User: The target is a four helix bundle protein from an Elusimicrobiota bacterium.

Target sequence: MRHEDLEIWKKGYVFALSIYKVTNGFPREETYGLTSQLRRAALSIPLNIAEGSVRSSTKDFLHFLNIAEGSLAESYTLIKMACDLGYLSAEKREDLLNQVRVLHHMLNAFEASIRRKSKL

Starting minibinder sequence: DEDFEFEINILLQFARDEGFSFEQFFAMFIFLYLVLNGLDSLTDEEKAELRKEYREVFEKAQREAQ

Here is the predicted structure of the unmutated complex.
């Protein structure tokens, strides 16, 4: 367990909480559609960071981080769609997309650091 | 403490909503614990005791959701 693991996980957890909060305002017809999809994608980020960190192999850890990056990209797309459909204010969309951008940069830097230290 | 219990209930809610296994829940729980208390705040013995305690909590929460 590294200090960087905790920082990235915390950012992912806070992002997931933000998604849960904003999706409470989505229309009921989205409960099993956009709301569910966005919540699942957002929670997958801290979940995969946590699961990867307990693996003994660096290759396994990087695999889980790659899954987290895929979930981050999905979240980005779904946030934009929610805004285009009128479910999110421009202010909230920008806040969420900034969190996505920060997470993207942190994940990329973290993966590069792991590969460098493990000579992958 | 009351803040930790509040955060654990949120995590249990996430686990119910998304169908986490106990191992997935406990991995998230350990991260939450360390974020709130510090990286060196938990010995292996304390972790083992928390695993035992929170398996019962997790299983009870899953039964009540059904």
């Amino acid at each position: 367990m590294r200090h960087e693991d905790l920082e990235i996980w915390k950012k992912g957890y806070v992002f997931a909480l933000s998604i849960y909060k904003v999706t409470n305002g989505f229309p009921r017809e989205e409960t099993y559609g956009l709301t569910s999809q966005l919540r699942r994608a957002a929670l997958s980020i801290p979940l995969n960071i946590a699961e990867g960190s307990v693996r003994s192999s660096t290759k396994d850890f990087l695999h889980f981080l790659n899954i987290a990056e895929g979930s981050l990209a999905e979240s980005y797309t779904l946030i934009k769609m929610a805004c285009d459909l009128g479910y999110l204010s421009a202010e909230k969309r920008e806040d969420l997309l900034n969190q996505v951008r920060v997470l993207h940069h942190m994940l990329n830097a973290f993966e590069a650091s792991i590969r460098r230290k493990s000579k992958l | 403490d009351e803040d930790f219990e509040f955060e654990i209930n949120i995590l249990l809610q996430f686990a119910r909503d998304e169908g986490f296994s106990f191992e997935q829940f406990f991995a998230m729980f350990i991260f939450l614990y360390l974020v709130l208390n510090g990286l060196d705040s938990l010995t292996d013995e304390e972790k083992a005791e928390l695993r035992k305690e929170y398996r019962e909590v997790f299983e009870k929460a899953q039964r009540e959701a059904q």

Model: All structures and effects on binding discussed here are computed predictions, not measurements.

User: What happens on changing the binder's phenylalanine 14 to leucine in helix 1, with alanine 27 to isoleucine and leucine 32 to glycine in helix 2?

Model: The modelled interface deteriorates sharply, leaving no reliable binding pose. Originally, Phe14 sits against the target's Tyr13, Leu17, Tyr20 and Leu43, Ala27 against its Ala50, and Leu32 against its Trp9. Lost packing, crowding or a helix loosened by glycine could each contribute.

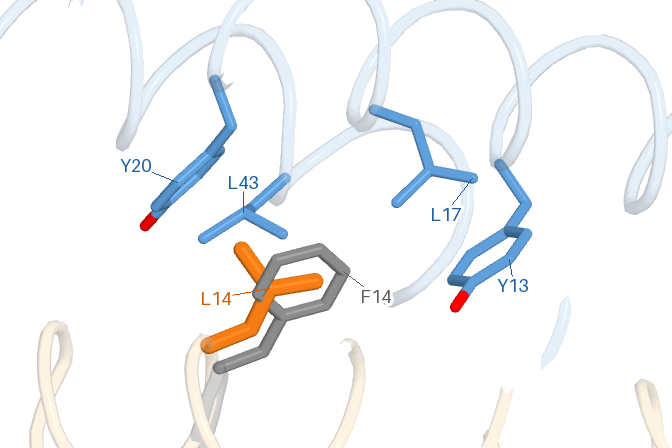
Phenylalanine 14 to leucine, with the old side chain gray, the new one orange, and target Tyr13, Leu17, Tyr20 and Leu43 blue. The close-ups each come from a single predicted structure, whose polar contacts are dashed; the discussion ignores those that don't recur across predictions.

User: What about glutamine 24 to arginine, in helix 2?

Model: This is predicted to be tolerated, without gain, so the start remains the running best. Both side chains touch target Leu47 and Glu51, and the hydrogen bond to Glu51 becomes a salt bridge. Binder Val35 and Leu39 lose contact with target Leu6, perhaps offsetting the charge pairing.

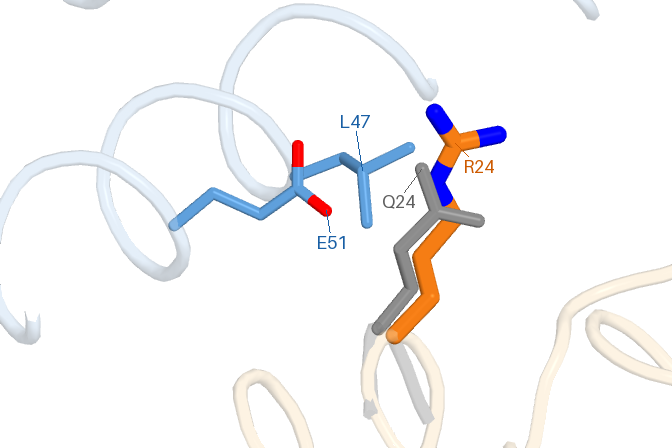
Glutamine 24 to arginine, beside target Leu47 and Glu51.

User: And tyrosine 33 to arginine, in the same helix?

Model: It is predicted to be very damaging, and the binder's placement becomes uncertain. Tyr33 has no consistent contact with the target, so the contacts do not explain this.

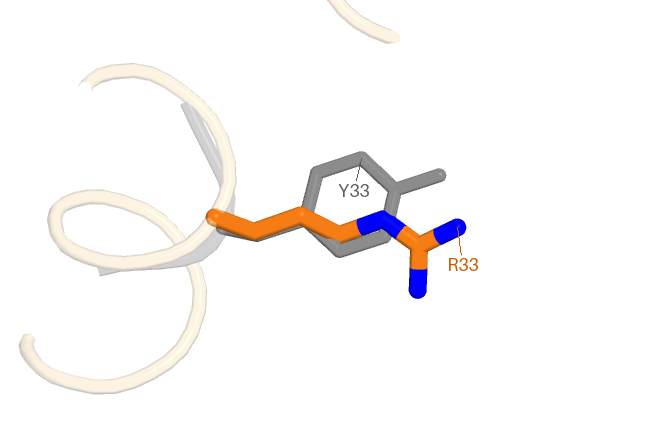
Tyrosine 33 to arginine, overlaid on the earlier pose, with no target residue near enough to draw.

User: How does glutamate 7 to aspartate fare, in the loop before helix 1?

Model: It is predicted to destabilize the complex greatly. Glu7 hydrogen bonds to target Tyr13, whereas the aspartate candidate finds no dependable pose. The shorter side chain may hold the same charge in a less suitable place.

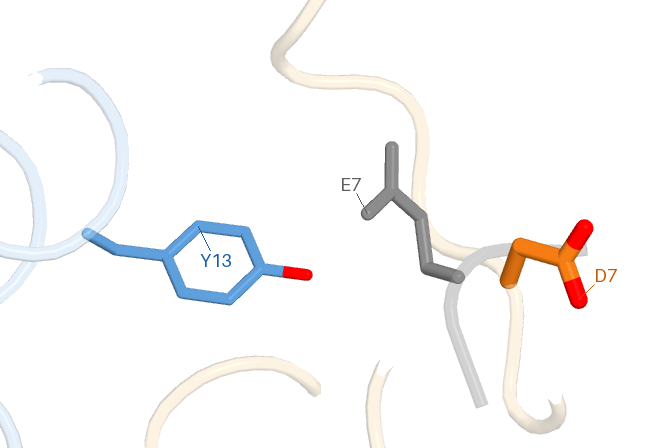
Glutamate 7 to aspartate, overlaid on the earlier pose beside target Tyr13.

User: What does alanine 27 to proline do?

Model: It is computed to be highly unfavorable, with no clear docking position. Ala27 rests against target Ala50 from within helix 2. Proline lacks a backbone amide hydrogen and probably distorts that helix.

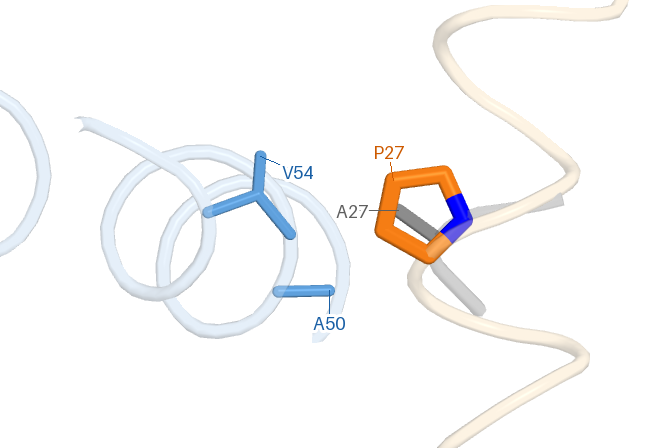
Alanine 27 to proline, overlaid on the earlier pose near target Ala50 and Val54.

User: Suppose isoleucine 10 to methionine in helix 1 accompanies leucine 32 to aspartate and leucine 34 to glutamate in helix 2?

Model: The combination is predicted to be severely damaging and yields no trustworthy pose. Ile10 only grazes the target's Tyr13 and Leu17, while Leu32 meets its Trp9 and Leu34 its Met1 and Leu6. Acids would plausibly suit those nonpolar contacts poorly, though no replacement is isolated.

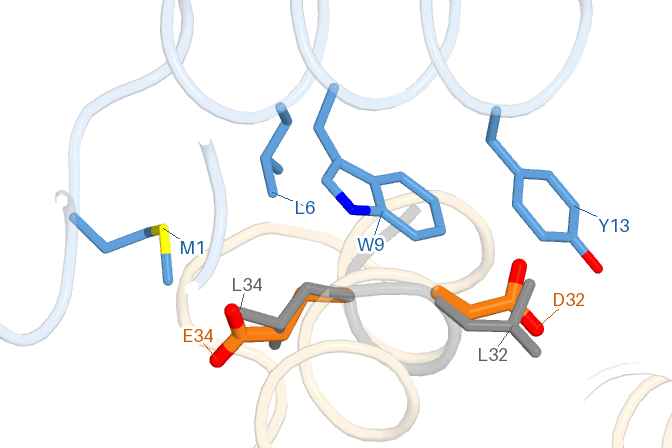
Leucine 34 to glutamate and leucine 32 to aspartate, overlaid on the earlier pose with target Met1, Leu6, Trp9 and Tyr13.

User: What about glutamate 18 to histidine in helix 1, phenylalanine 31 to alanine in helix 2, and leucine 39 to glutamate in the following loop?

Model: The modelled interface deteriorates badly and loses its defined arrangement. Glu18 originally forms a salt bridge with the target's Arg40, Leu39 touches its Met1 and Leu6, and Phe31 nestles among its Met1, Asp5, Leu6, Trp9, Ala50 and Ser53. Removing that ring is one likely cost, inseparable here from the others.

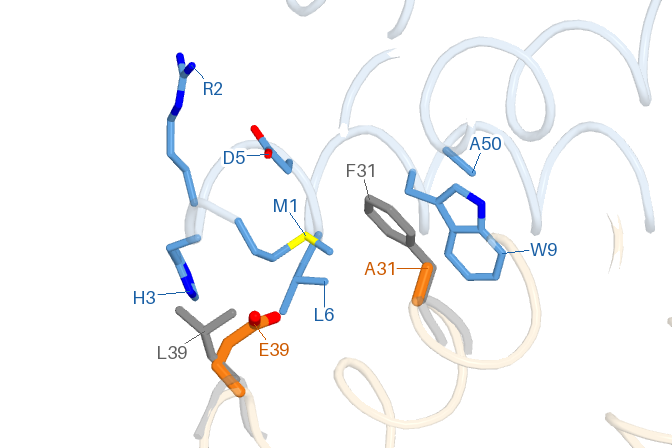
Phenylalanine 31 to alanine and leucine 39 to glutamate, overlaid on the earlier pose near target Met1, Leu6, Trp9 and Ala50.

User: And leucine 32 to isoleucine alone?

Model: This is computed to be strongly unfavorable. Leucine lies against target Trp9, but isoleucine leaves the binder without a convincing pose. Both are equally large and nonpolar, so branching nearer the backbone may spoil the fit or the helix.

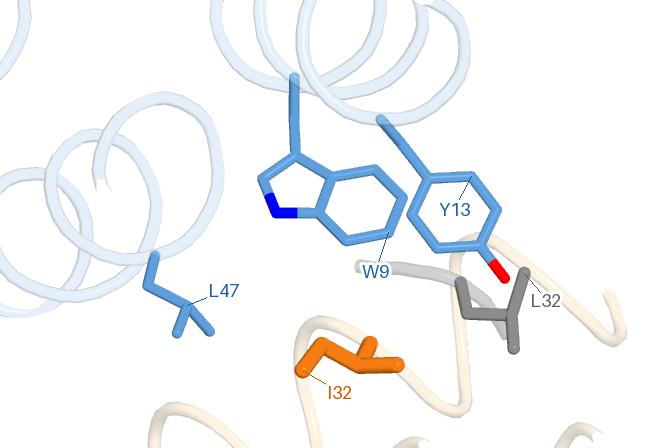
Leucine 32 to isoleucine, with target Trp9, Tyr13 and Leu47.

User: What comes of aspartate 17 to glutamate and glutamate 18 to arginine in helix 1, plus leucine 34 to methionine?

Model: They are predicted to destabilize the complex severely, leaving its geometry unresolved. In the running best, Asp17 brushes the target's Tyr20, Glu18 pairs with its Arg40, and Leu34 covers its Met1 and Leu6. Repulsion between arginines is a possible cause, but the other replacements may matter too.

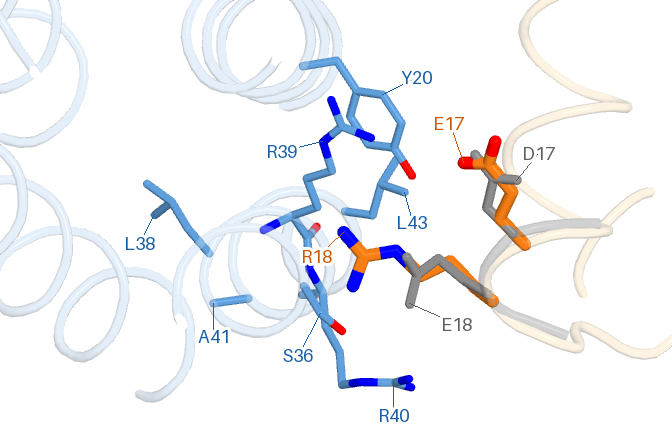
Glutamate 18 to arginine and aspartate 17 to glutamate, overlaid on the earlier pose near target Tyr20, Arg39, Arg40 and Leu43.

User: How about phenylalanine 14 to tyrosine?

Model: It is predicted to be highly damaging, and no reliable pose emerges. Phe14 is surrounded by target Tyr13, Leu17, Tyr20 and Leu43, where an added hydroxyl may lack room or a hydrogen bond partner.

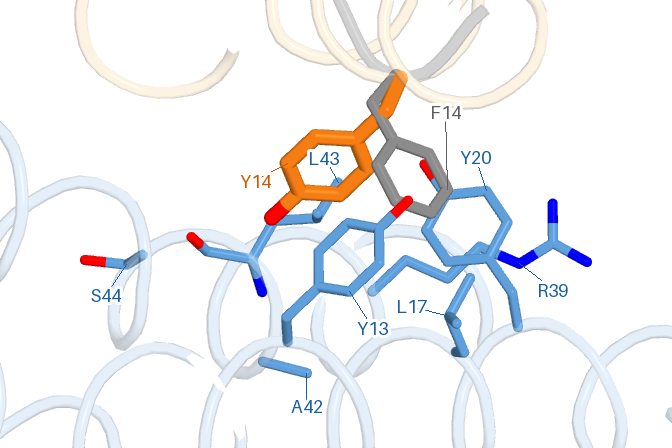
Phenylalanine 14 to tyrosine, overlaid on the earlier pose among target Tyr13, Leu17, Tyr20 and Leu43.

User: And glutamate 7 to serine?

Model: This is predicted to be advantageous, and the candidate becomes the running best. Ser7 only skims target Tyr13, giving up glutamate's hydrogen bond. Elsewhere, binder Met28 gains contact with target Ala50, binder Leu32 reaches target Tyr13, and binder Asp17 takes over from Glu18 in hydrogen bonding to target Tyr20. The bond to Tyr13 thus seems dispensable, suggesting that aspartate's problem is a misplaced charge.

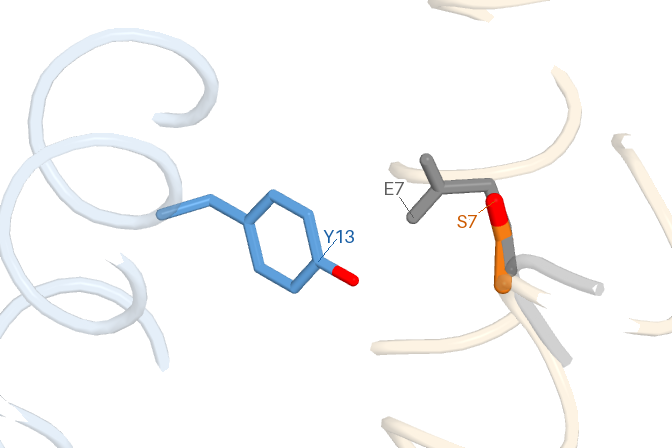
Glutamate 7 to serine, beside target Tyr13.

User: With Ser7 carried forward, what about phenylalanine 14 to arginine, isoleucine 30 to leucine and leucine 34 to valine?

Model: The modelled interface deteriorates drastically, with no settled placement. Arginine would bring charge into Phe14's nonpolar site by target Leu17 and Leu43. Helix 2 may contribute too, since Ile30 grazes the target's Met1, and Leu34 leans on its Met1 and Leu6.

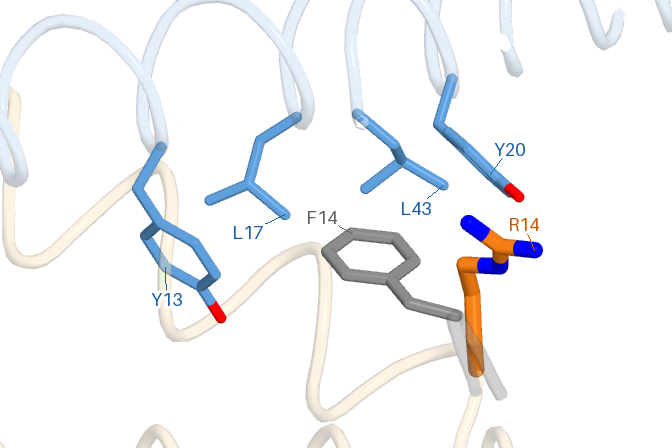
Phenylalanine 14 to arginine, overlaid on the earlier pose among target Tyr13, Leu17, Tyr20 and Leu43.

User: What of glutamine 13 to asparagine in helix 1, phenylalanine 31 to aspartate and leucine 39 to alanine?

Model: The set is computed to be very unfavorable, and the pose becomes uncertain. Gln13 hardly reaches the target's Tyr20, while Leu39 lies along its N-terminus. Asp31 would put an acid near target Asp5 in place of a well-packed ring, a plausible part of the loss.

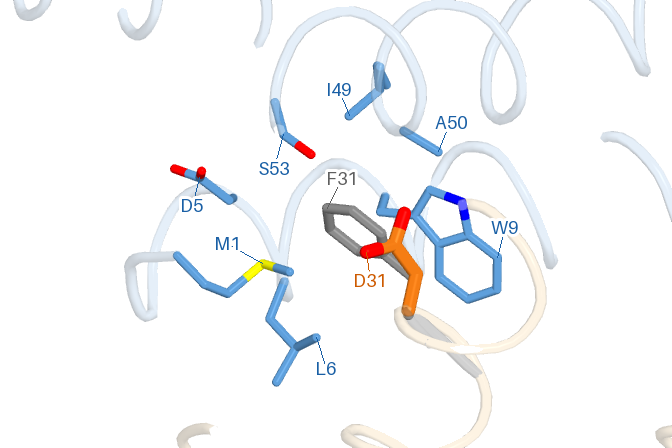
Phenylalanine 31 to aspartate, overlaid on the earlier pose near target Asp5, Leu6, Trp9 and Ala50.

User: How does glutamine 24 to arginine fare alongside Ser7?

Model: Here it is predicted to destabilize the complex greatly. Arginine again trades the hydrogen bond to target Glu51 for a salt bridge, but now loses target Leu47. Binder Phe14 also parts from target Tyr13, Leu17 and Tyr20. A replacement tolerated in one background apparently shifts the packing in another.

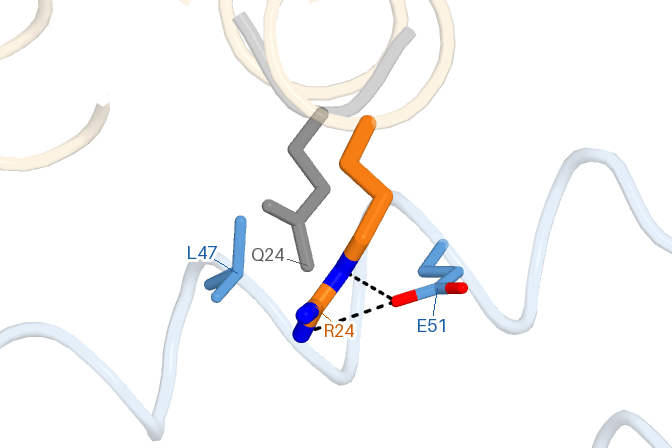
Glutamine 24 to arginine, with target Leu47 and Glu51.

User: And phenylalanine 20 to leucine, in the loop between helices 1 and 2?

Model: This is predicted to be damaging. Leucine keeps the contact with target Leu47, yet binder Phe14 loses target Tyr13, Leu17 and Tyr20, and a new hydrogen bond from binder Ser7 to Tyr13 does not compensate. The loop's ring may help position helix 1.

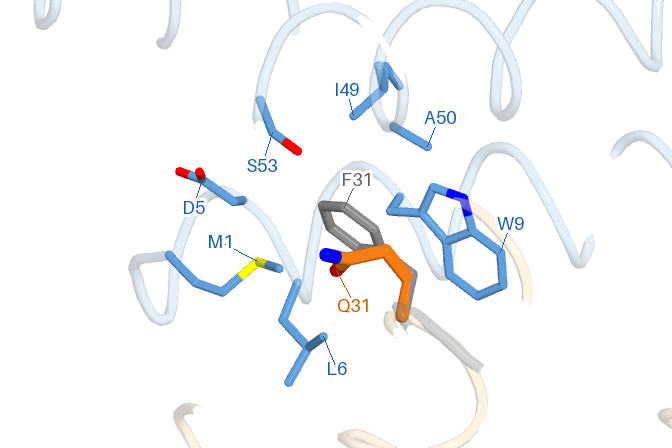
Phenylalanine 31 to glutamine, overlaid on the earlier pose near target Asp5, Leu6, Trp9 and Ala50.

User: That view belongs to the candidate preceding the loop replacement: phenylalanine 14 to leucine, glutamate 18 to phenylalanine and phenylalanine 31 to glutamine. How does it fare?

Model: It is predicted to be severely damaging, with no credible pose. It removes the rings lying against target Leu17 and Trp9, along with the acid beside target Arg40, so the cost cannot be apportioned. Phenylalanine 20 to leucine is the milder loss, and neither candidate is kept.

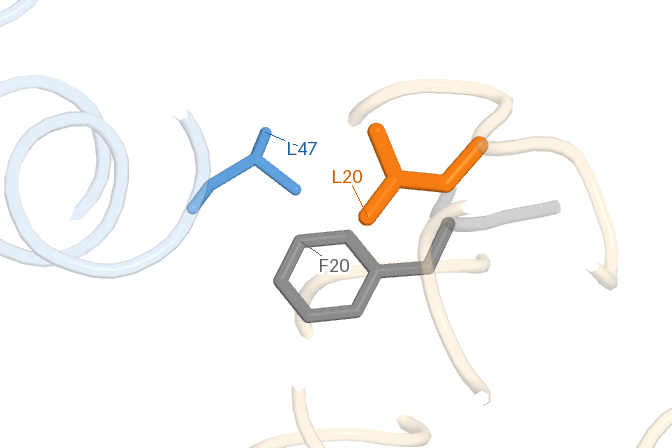
Phenylalanine 20 to leucine, beside target Leu47.

User: What about isoleucine 10 to threonine, glutamate 18 to glutamine and leucine 34 to arginine?

Model: Together they are predicted to stabilize the complex, giving a new running best. Ile10's packing against target Leu17 dwindles to a light touch with threonine. Gln18 stays against target Arg40 and Leu43 and adds a hydrogen bond to target Tyr20. Arg34 gives up the target's Met1 but keeps its Leu6, forms a salt bridge with its Asp5, and hydrogen bonds to its Arg2 backbone despite the nearby like charge.

Binder Phe4 also gains target Tyr20, and binder Phe6 gains target Lys10 and Tyr13, although binder Gln24 loses its hydrogen bond to target Glu51. No single replacement can take the credit.

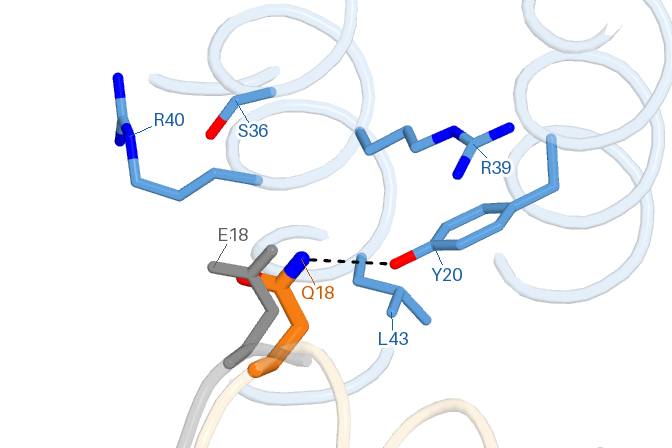
Glutamate 18 to glutamine, near target Tyr20, Arg40 and Leu43.

User: From there, what do threonine 10 to tryptophan, phenylalanine 14 to methionine and, in helix 2, methionine 28 to leucine do?

Model: The modelled interface deteriorates greatly. Trp10 spreads over the target's Tyr13, Ala16, Leu17 and Tyr20, but Met14 loses its Tyr13 and Leu17, and Leu28 loses its Tyr13 and Ala50. Binder Phe4 and Phe6 also lose contacts, so tryptophan may be competing with them for the same surface.

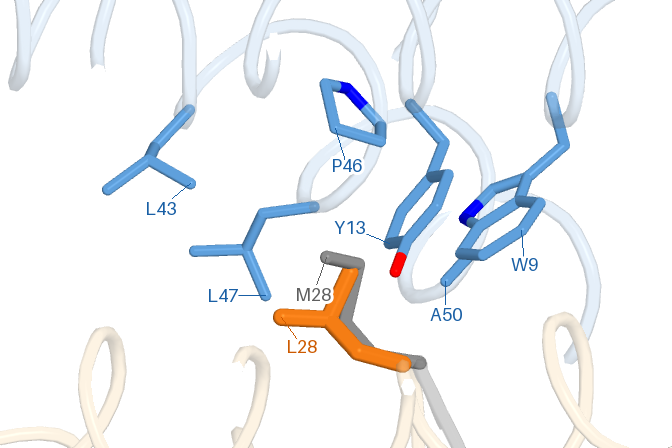
Methionine 28 to leucine, among target Trp9, Tyr13, Pro46, Leu47 and Ala50.

User: And glutamate 2 to tyrosine in the opening loop, with phenylalanine 31 to asparagine and arginine 34 to glutamate?

Model: This is computed to be strongly unfavorable. Position 2 stays peripheral, grazing target Val14 and Lys21 instead of Asn24. Asn31 touches only target Met1 and Trp9, giving up most of the ring's packing, and Glu34 loses the salt bridge to target Asp5 and the bond to the target's Arg2 backbone. Both losses plausibly contribute.

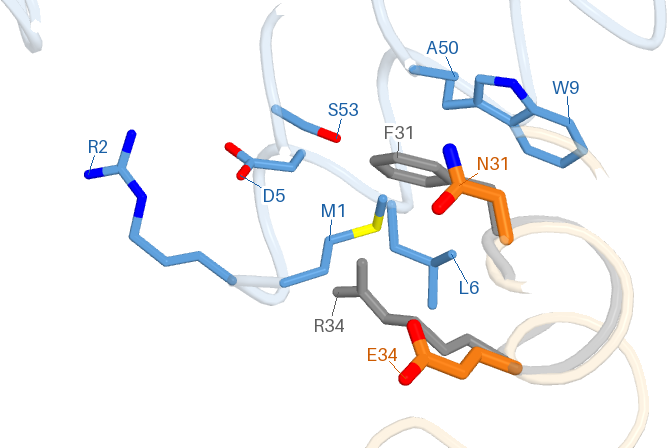
Phenylalanine 31 to asparagine and arginine 34 to glutamate, near target Met1, Arg2, Asp5, Leu6 and Trp9.

User: Which candidate is best overall?

Model: It carries glutamate 7 to serine, isoleucine 10 to threonine, glutamate 18 to glutamine and leucine 34 to arginine. Its modelled interface improves greatly on the start and is confidently predicted.

Final sequence: DEDFEFSINTLLQFARDQGFSFEQFFAMFIFLYRVLNGLDSLTDEEKAELRKEYREVFEKAQREAQ

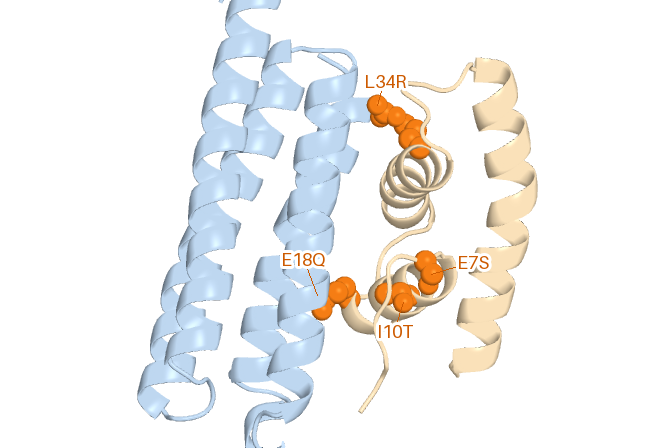
The final complex, with the target pale blue, the binder pale orange, and side chains that differ from the start as orange spheres.

User: What does this target want from a binder?

Model: The predictions favor a closely fitted nonpolar core: Phe14 against the target's Tyr13, Leu17, Tyr20 and Leu43, and Met28, Phe31, Leu32 and Val35 around its Trp9. Phe20 on its Leu47, a small Ala27 on its Ala50, and Phe4 and Phe6 near its Leu17 extend that packing.

At the edges, they favor a small neutral serine at binder position 7, and the combination of Thr10, Gln18 bonding to target Tyr20, and Arg34 pairing with target Asp5.

In the binder, they disfavor even the modest changes to Asp7, Tyr14, Leu20 or Ile32, as well as Pro27, Arg33 and, alongside Ser7, Arg24. Every candidate that replaces Phe14 or Phe31 is predicted to fare much worse, though Phe31 only ever changes alongside other residues.